The target is a bacterial protein with a nucleotidyltransferase domain, and the sequence used here may be just one domain of it. The binding site combined helix, strand and loop, offering exposed aromatic rings, a stretch of serine and isoleucines, and several acidic side chains. The binder was a nanobody of 117 residues. Every structure and outcome below came from prediction, with nothing measured in a laboratory.

Target sequence: MLSETDQQIVNRFKGLLHEQGVPVEDLIVFGSRARGDAETDSDLDILIVVSRKDKEVVRIVDHCAWEIGFNESIIIQPVVMTHQQAYESPERVSLLMQAVREEGVHV

Starting nanobody: QVQLAESGGGLVQPGGSLRLSCSASGGKFIPVVMGWYRQAPGKQRELVASISVARPDITNYADSVKGRFTISRDNVEKRVYLEMNNLKPEDTAVYYCNAKRRSLEYWGQGTQVTVSS

Backbone model:
């Protein structure tokens, strides 16, 4: 479960992604902050599932992550995937997607 | 535990320049954002400039100092600098180094900058 503070940060990140036109289908927090065992200085790991992925989408997501992270004085580590990459390709069996399935918190 | 040390303050004439430096020591604190604040007599402490430690091209400046002050970071020495050019009497204040990560925030003891004829 996400802390109240992390939920607020993720909500701001989601809002900014929407403002910037990123075609977000799903936003999933994973890693220590999703498990609830994060240390104070742990990063916020987020998978962003998009309907369309190109260089511009990736660049915008990176910018938003750093802008929110700078304002909140935290590190957001985004991973961008299409629906197919996340759920229908060989990447679905990666260690990352395994963690997302086992511990992910959908926002 | 964590100690921030400022240097570079002093007395300078209007139009002059100073370079402030800040270093962090002690503890296992790795800041995400570092910056400079200032407080003039009778006024509230205000942000001057801040910088992302990991992405030093990401910066923020108070409107009153844009174009005159530059914040930068030296990855090798892990220092943060404030280059202050075209100084004005209204820049007179105690300047404080600040370091943040989530809810953790640390301050230096401050260095006096005085701009006067």
């Amino acid at each position: 479960m996400l802390s109240e503070t992390d939920q607020q940060i993720v909500n701001r990140f989601k809002g900014l992604l929407h403002e910037q036109g990123v075609p977000v289908e799903d936003l999933i927090v994973f890693g220590s902050r999703a498990r609830g065992d994060a240390e104070t200085d742990s990063d916020l790991d987020i998978l962003i599932v998009v309907s369309r992925k190109d260089k511009e989408v990736v660049r915008i997501v990176d910018h938003c992550a750093w802008e929110i992270g700078f304002n909140e004085s935290i590190i957001i580590q985004p991973v961008v995937m299409t629906h197919q990459q996340a759920y229908e390709s060989p990447e679905r069996v990666s260690l990352l997607m395994q963690a997302v399935r086992e511990e992910g918190v959908h926002v | 535990q964590v100690q921030l040390a400022e240097s570079g303050g002093g007395l300078v004439q209007p139009g002059g320049s100073l370079r402030l430096s800040c270093s962090a020591s002690g503890g296992k604190f790795i800041p995400v954002v570092m910056g400079w604040y200032r407080q003039a007599p009778g006024k509230q402490r205000e942000l001057v400039a801040s910088i992302s430690v990991a992405r030093p091209d990401i910066t923020n400046y108070a409107d009153s100092v844009k174009g005159r002050f530059t914040i930068s970071r030296d990855n090798v020495e892990k220092r943060v600098y404030l280059e202050m050019n075209n100084l004005k009497p209204e820049d007179t204040a105690v300047y404080y180094c600040n370091a943040k990560r989530r809810s953790l925030e640390y301050w230096g003891q401050g260095t006096q900058v005085t701009v006067s004829s």

Residues are numbered sequentially along each chain, not by an antibody scheme. At the start, the nanobody's CDR1 lay against target Ser73, Ile74 and Ile75. CDR2 covered the target's helical Trp66 and Phe70, while CDR3 reached its Asp6, Asp41 and Asp43. Each trial altered the working design, meaning the best one so far, and was compared with it.

## Trial 1: R101K

Binder Arg101, in CDR3, lay against target Asp41, hydrogen-bonded to its backbone and formed a salt bridge with Asp43. With lysine there, the design ranked about the same, and the substitution was not kept. Lysine preserved both Asp41 contacts but lacked the salt bridge, suggesting that a long, positive side chain mattered more than that particular pairing.

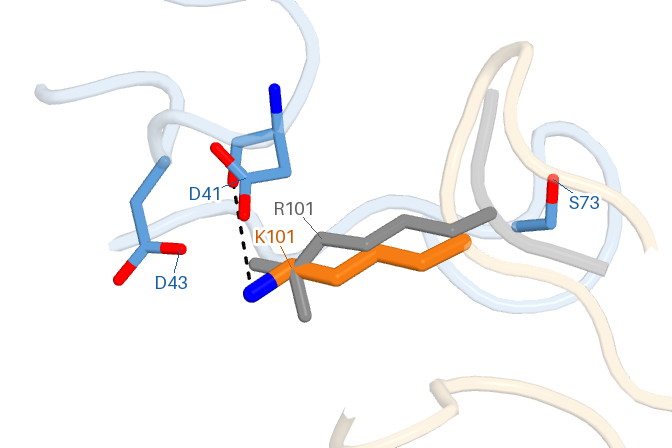
R101K beside target Asp41, Asp43 and Ser73, with the old side chain gray, the new one orange and the target's residues blue. Here and below, any dashes link polar atoms that lie close in one sampled model; the description keeps to bonds found in a majority of the models.

## Trial 2: I58T and R101M

Binder Ile58, in CDR2, rested on target Trp66 and Phe70. It became threonine, while methionine replaced Arg101 beside the target's aspartates. The variant ranked far worse and could not be placed reliably on the target. Either less hydrophobic cover for the rings or the missing positive charge could have been responsible.

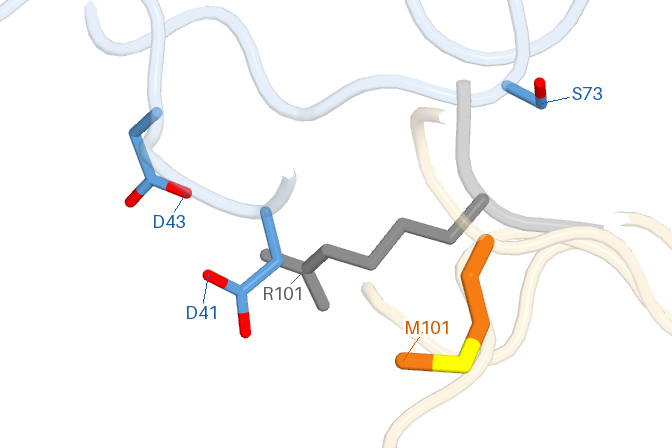
R101M near target Asp41, Asp43 and Ser73, with the variant overlaid on the earlier design's pose.

## Trial 3: V32A

Binder Val32, in CDR1, touched target Ser73, Ile74 and Ile75. Trimming it to alanine made predicted affinity far lower, and no dependable binding arrangement emerged. With the rest of the interface as it then stood, valine's two extra carbons may have helped seat the nanobody.

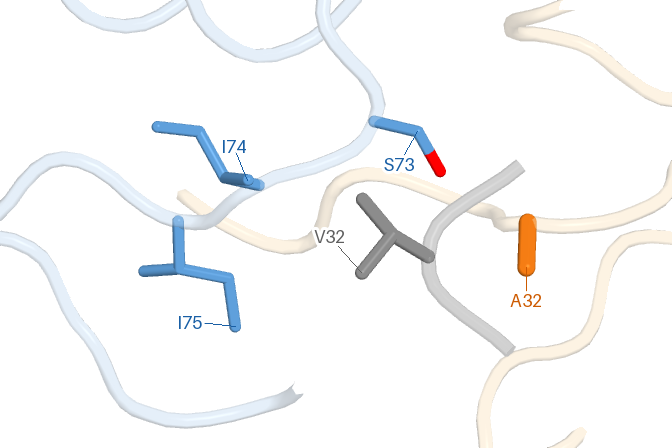
V32A with target Ser73, Ile74 and Ile75.

## Trial 4: V32L and S52M

Leucine replaced binder Val32 at the same target stretch, and methionine replaced CDR2's Ser52, which touched target Phe70. The pair ranked far worse, leaving the binding geometry uncertain. Both substitutions added bulk where the chains already met, so crowding was plausible at either position.

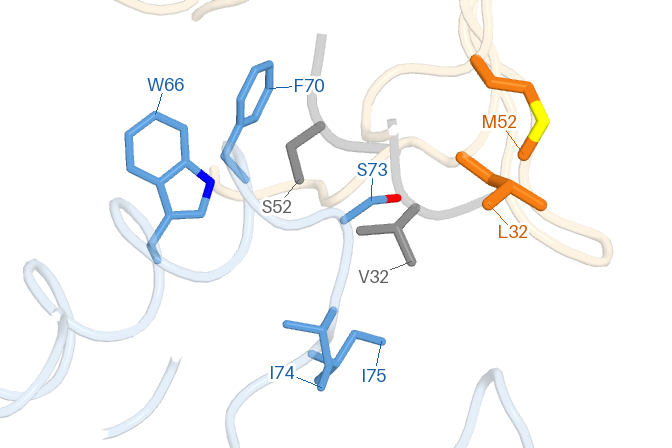
V32L and S52M with target Trp66, Phe70 and Ser73 to Ile75.

## Trial 5: S50K, A54E and R101K

In the binder's CDR2, Ser50 only grazed target Phe70, and Ala54 touched target Trp66. They became lysine and glutamate, and Arg101, by target Asp41 and Asp43, again became lysine. This combination ranked better and became the working design.

Lys50 now lay against Phe70, and Glu54 stayed on Trp66. Lys101 touched Asp41 without the earlier polar bonds. Binder Lys100 gained contact with target Ser73, while binder Arg102 lost one hydrogen bond to it. Since R101K alone had been neutral, the CDR2 substitutions probably contributed, perhaps because long side chains can lay their carbon stems along aromatic rings.

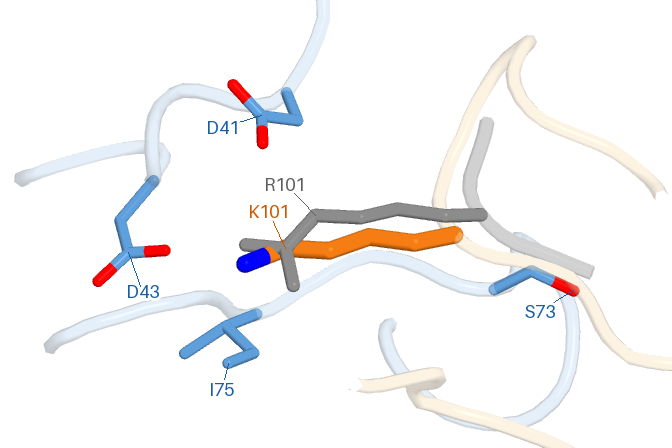
R101K with target Asp41, Asp43, Ser73 and Ile75.

## Trial 6: K50S and S103G

Binder Lys50, against target Phe70, returned to serine. CDR3's Ser103, which brushed target Thr40, became glycine. Predicted affinity fell, so the working design stood. Ser50 hardly reached Phe70, Gly103 remained marginal, and binder Arg102 traded contact with target Arg33 for Thr5. Reduced cover of Phe70 was a likely cost, although glycine may also have loosened the loop.

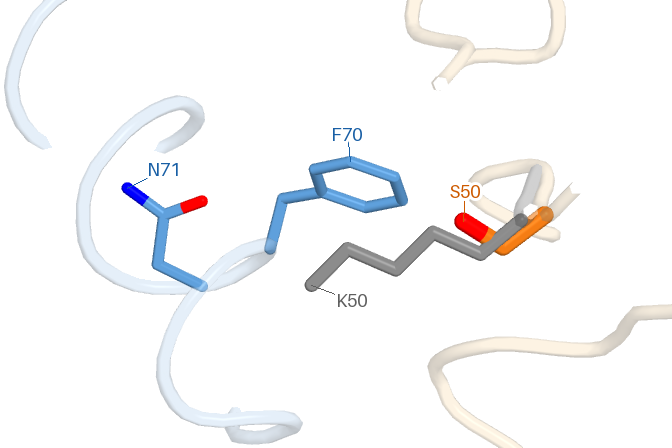
K50S beside target Phe70 and Asn71.

## Trial 7: I30T and R55N

Binder Ile30, in CDR1, had no consistent target contact. Arg55, in CDR2, touched target Trp66 and formed a salt bridge with Asp62. With threonine and asparagine in their places, the design ranked better, and both were carried forward.

Thr30 still made no lasting contact, and Asn55 kept Trp66 but gave up the salt bridge. Binder Glu54 now reached target Ile75, and binder Ile58 reached target Glu67. CDR2 may have settled closer, outweighing an exposed salt bridge, but neither substitution was tested alone.

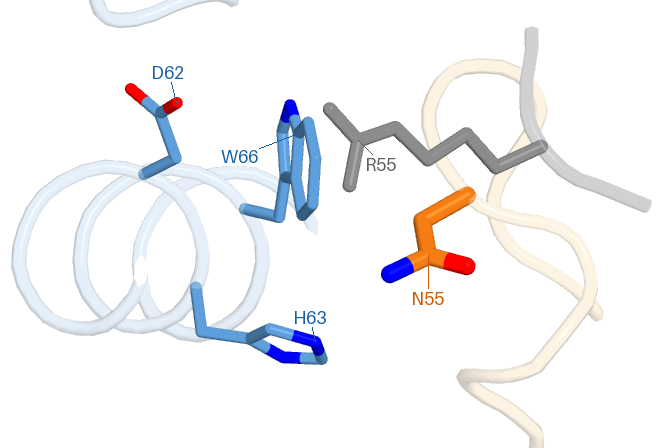
R55N with target Asp62, His63 and Trp66.

## Trial 8: S52W

Tryptophan replaced binder Ser52, next to target Phe70. The result ranked far worse, with no trustworthy model of the complex. Aromatic rings can stack favorably, but they need room, and this large, rigid one probably could not fit between CDR2 and the target helix.

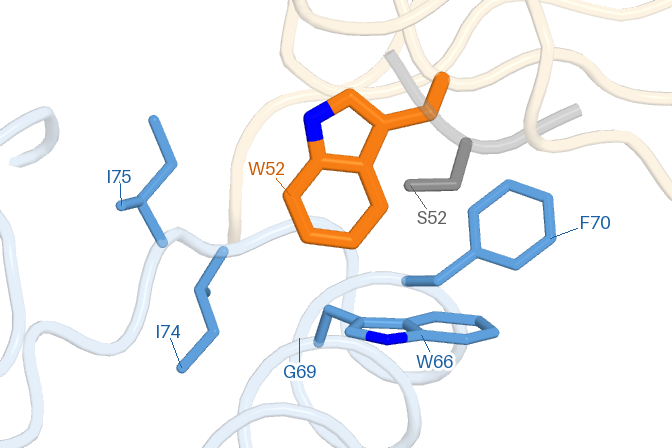
S52W with target Trp66, Gly69, Phe70, Ile74 and Ile75.

## Trial 9: E54K

Binder Glu54, touching target Trp66 and Ile75, had its charge reversed by a change to lysine. Predicted affinity dropped sharply. Lys54 kept Trp66 but lost Ile75, and binder Ile58 lost target Glu67. The salt bridge that binder Lys101 had by then formed with target Asp43 also disappeared. These scattered losses suggested a shift of the whole nanobody, though they did not explain why lysine would cause one.

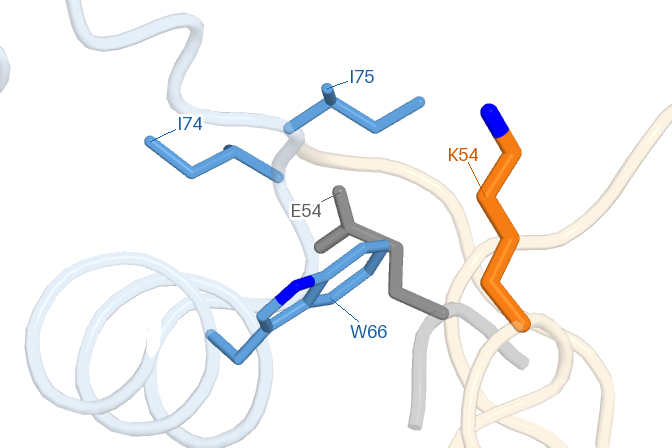
E54K with target Trp66, Ile74 and Ile75.

## Trial 10: N55L and K101E

Binder Asn55, on target Trp66, became leucine. Binder Lys101, hydrogen-bonded to the backbone of target Asp41 and paired with Asp43, became glutamate. Together they ranked far worse, and the nanobody's placement was unresolved. Repulsion between glutamate and the two aspartates was the likelier cause, but leucine's share could not be separated.

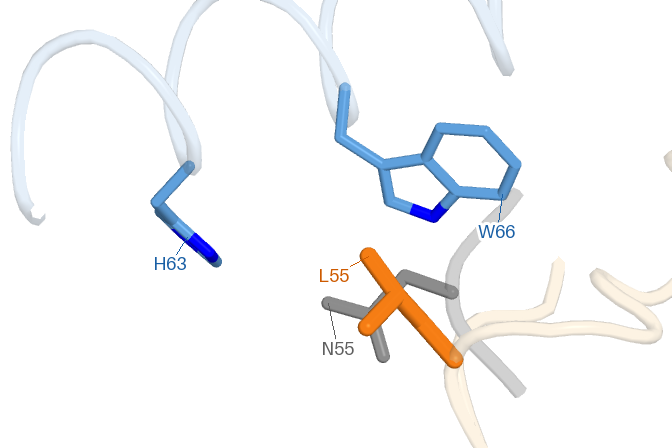
N55L beside target His63 and Trp66.

## Trial 11: K101D

Here only binder Lys101 changed, with aspartate taking its place by target Asp41 and Asp43. Predicted affinity was far lower, and no reliable complex was obtained. Aspartate is short, negative and unable to donate lysine's hydrogen bond, which probably made it a poor match for this acidic loop.

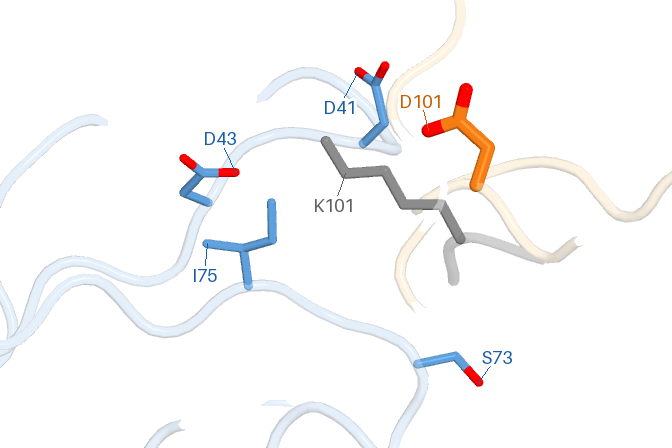
K101D near target Asp41, Asp43, Ser73 and Ile75, superimposed on the earlier design's pose.

## Trial 12: S52G, I58L and K100R

Glycine replaced binder Ser52 at target Phe70, leucine replaced Ile58 at target Trp66, Glu67 and Phe70, and arginine replaced CDR3's Lys100 at target Ser73. The trio ranked worse. Arg100 kept Ser73, but Gly52 scarcely met Phe70 and Leu58 lost Glu67. Binder Glu54 and Asn55 also lost target Ile75 and Trp66, respectively. These modest substitutions seemed, collectively, to loosen CDR2's fit.

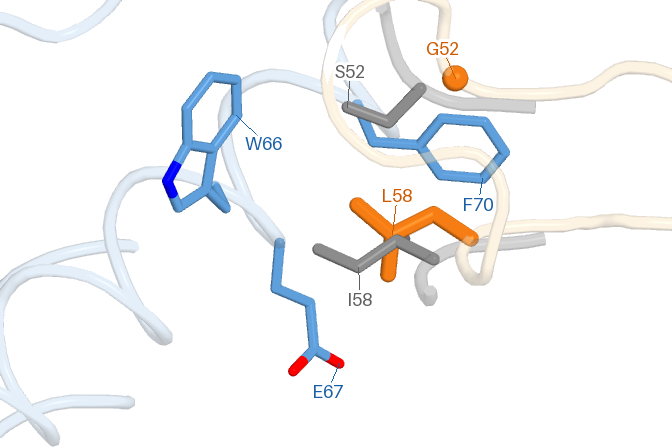
I58L and S52G with target Trp66, Glu67 and Phe70.

## Trial 13: K50V

Binder Lys50, lying against target Phe70, was exchanged for valine. Predicted affinity was lower, and lysine stayed. Valine still touched the ring, and binder Arg102 even regained a hydrogen bond to target Ser73, so the contacts did not explain the decline. Lysine's reach, or the attraction of its charge to an aromatic face, may have mattered.

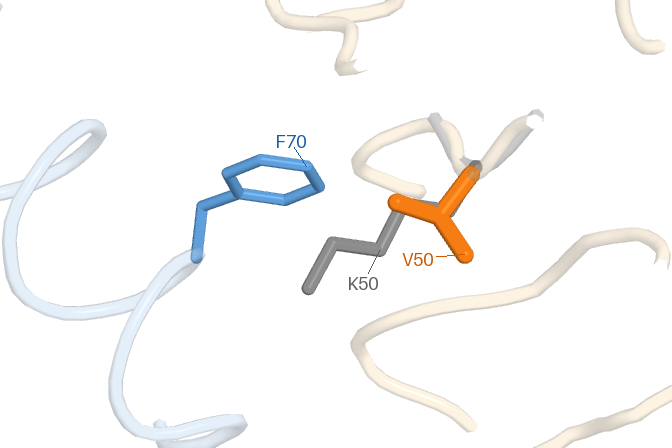
K50V beside target Phe70.

## Trial 14: K50W, T59F and R102I

Binder Lys50 touched target Phe70, and CDR2's Thr59 skimmed it. Binder Arg102 formed a salt bridge with target Asp6, lay against Ile74 and the like-charged Arg33, and shared a backbone hydrogen bond with Ser73. The three became tryptophan, phenylalanine and isoleucine, respectively. This variant ranked far worse and had no well-defined position on the target. Losing the salt bridge or crowding Phe70 with two rings could each have contributed.

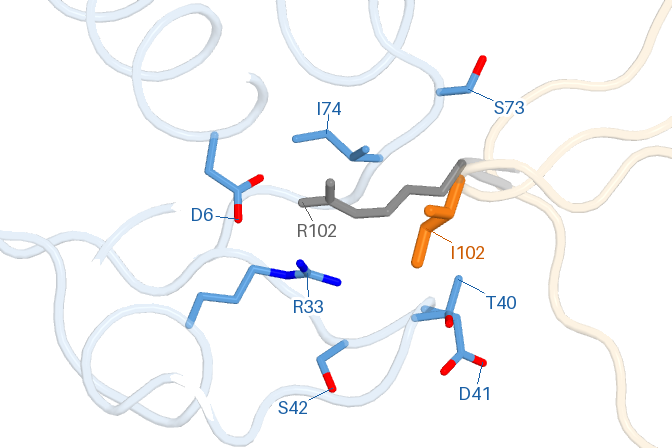
R102I, overlaid on the earlier design's pose, with target Asp6, Arg33, Thr40 to Ser42, Ser73 and Ile74.

## Trial 15: V32A

Binder Val32 still touched target Ser73, Ile74 and Ile75 when alanine was tried again, now alongside the substitutions from trials 5 and 7. The design ranked far better and became the working design.

Ala32 kept Ser73 and Ile74 but released Ile75, which binder Glu54 already touched and binder Lys101 now reached too. With those neighbors available, a smaller residue may have allowed closer seating. The same substitution had ranked far worse in trial 3, so its predicted effect depended on the rest of the binder.

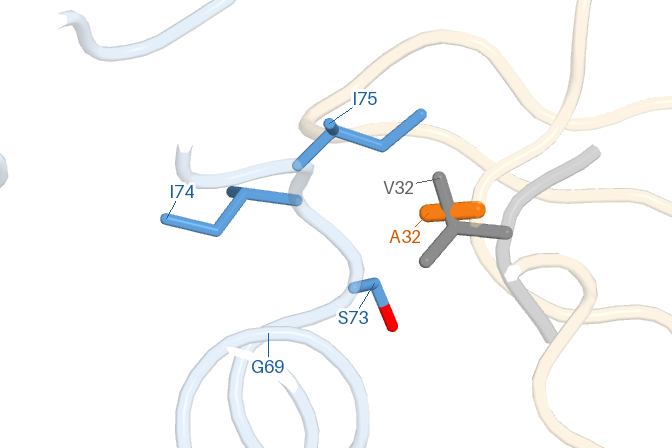
V32A with target Gly69, Ser73, Ile74 and Ile75.

## Trial 16: A32F, T59Y and K101I

Phenylalanine replaced binder Ala32 at target Ser73 and Ile74, and tyrosine replaced Thr59 at the edge of target Phe70. Isoleucine replaced Lys101, which contacted target Asp41, Asp43 and Ile75. Predicted affinity fell steeply, and the model gave no credible docking arrangement. Bulk at position 32 and lost charge at 101 were both plausible causes, with tyrosine's role unknown.

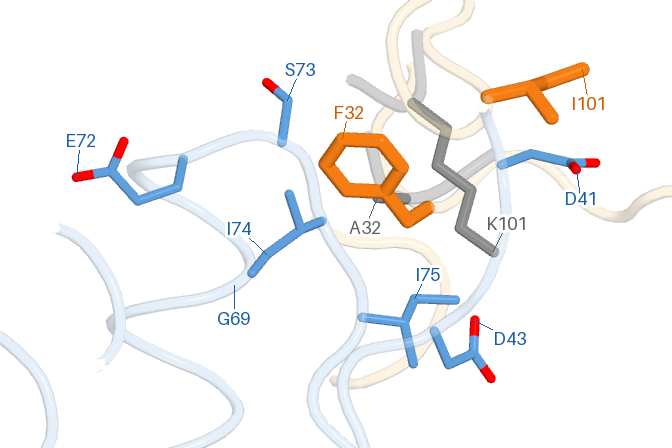
A32F and K101I, placed on the earlier design's pose, with target Asp41, Asp43, Gly69 and Glu72 to Ile75.

## Trial 17: S52R

Binder Ser52, against target Phe70, became arginine. The variant ranked worse. Arg52 reached both Phe70 and Trp66, and binder Pro56 also met Trp66. However, binder Glu54 lost Trp66 and Ile75, and Asn55 lost Trp66. Flexible arginine apparently found room where tryptophan had not, but displaced useful neighbors in doing so.

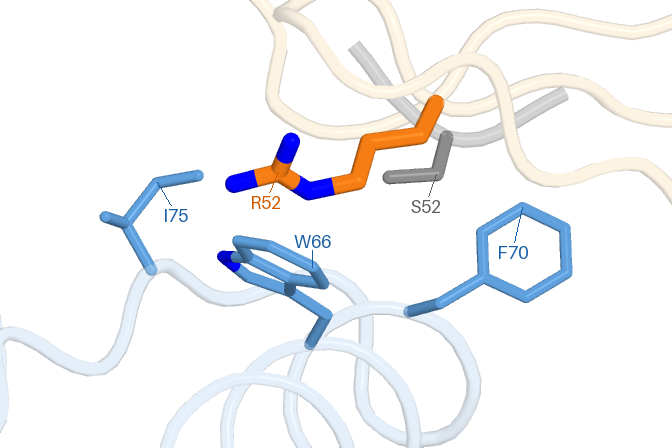
S52R with target Trp66, Phe70 and Ile75.

## Trial 18: I51A, S52R and I58L

In the binder's CDR2, Ile51 lightly touched target Phe70, Ser52 lay against it, and Ile58 spanned target Trp66, Glu67 and Phe70. They became alanine, arginine and leucine. Predicted affinity was far lower, with no convincing placement. S52R alone had cost less, so the other two probably added to the disruption, perhaps by changing the loop's shape.

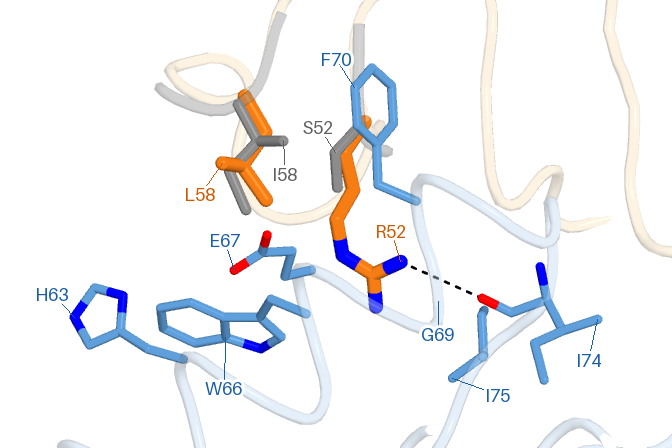
I58L and S52R with target His63, Trp66, Glu67, Gly69, Phe70, Ile74 and Ile75.

## The resulting design

The best design overall came from trial 15 and carried I30T, V32A, S50K, A54E, R55N and R101K. It ranked far better than the starting nanobody, and its interface was predicted with confidence.

Final nanobody: QVQLAESGGGLVQPGGSLRLSCSASGGKFTPAVMGWYRQAPGKQRELVAKISVENPDITNYADSVKGRFTISRDNVEKRVYLEMNNLKPEDTAVYYCNAKKRSLEYWGQGTQVTVSS

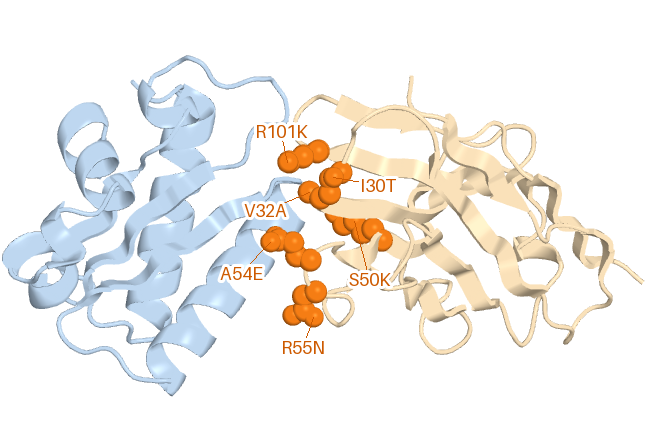
The whole final complex, with the target pale blue, the binder pale orange and side chains that differ from the start as orange spheres.

## What this target wants from a binder

The predictions favored close cover of the target's two rings. Binder Val33, Lys50, Ser52, Ile58 and framework Asn60 surrounded Phe70, while Glu54, Asn55 and Ile58 met Trp66. Position 50 did best with long lysine, and position 52 with small serine. Ile58 was worth retaining, although it was only changed in combinations.

At the target's acidic patches, the predictions favored long, positive side chains: lysine or arginine at binder position 101 for Asp41 and Asp43, and probably Arg102 for Asp6. Against target Ser73 and Ile74, they favored a small residue at binder position 32, with alanine preferred only once the earlier substitutions were in place.

They disfavored bulky residues at binder position 52, lysine at 54 and aspartate at 101. Every combination that enlarged position 32 or removed the positive charge at 101 also ranked far worse. Throughout, a side chain's fit with its neighbors was a better guide to predicted affinity than any single added contact.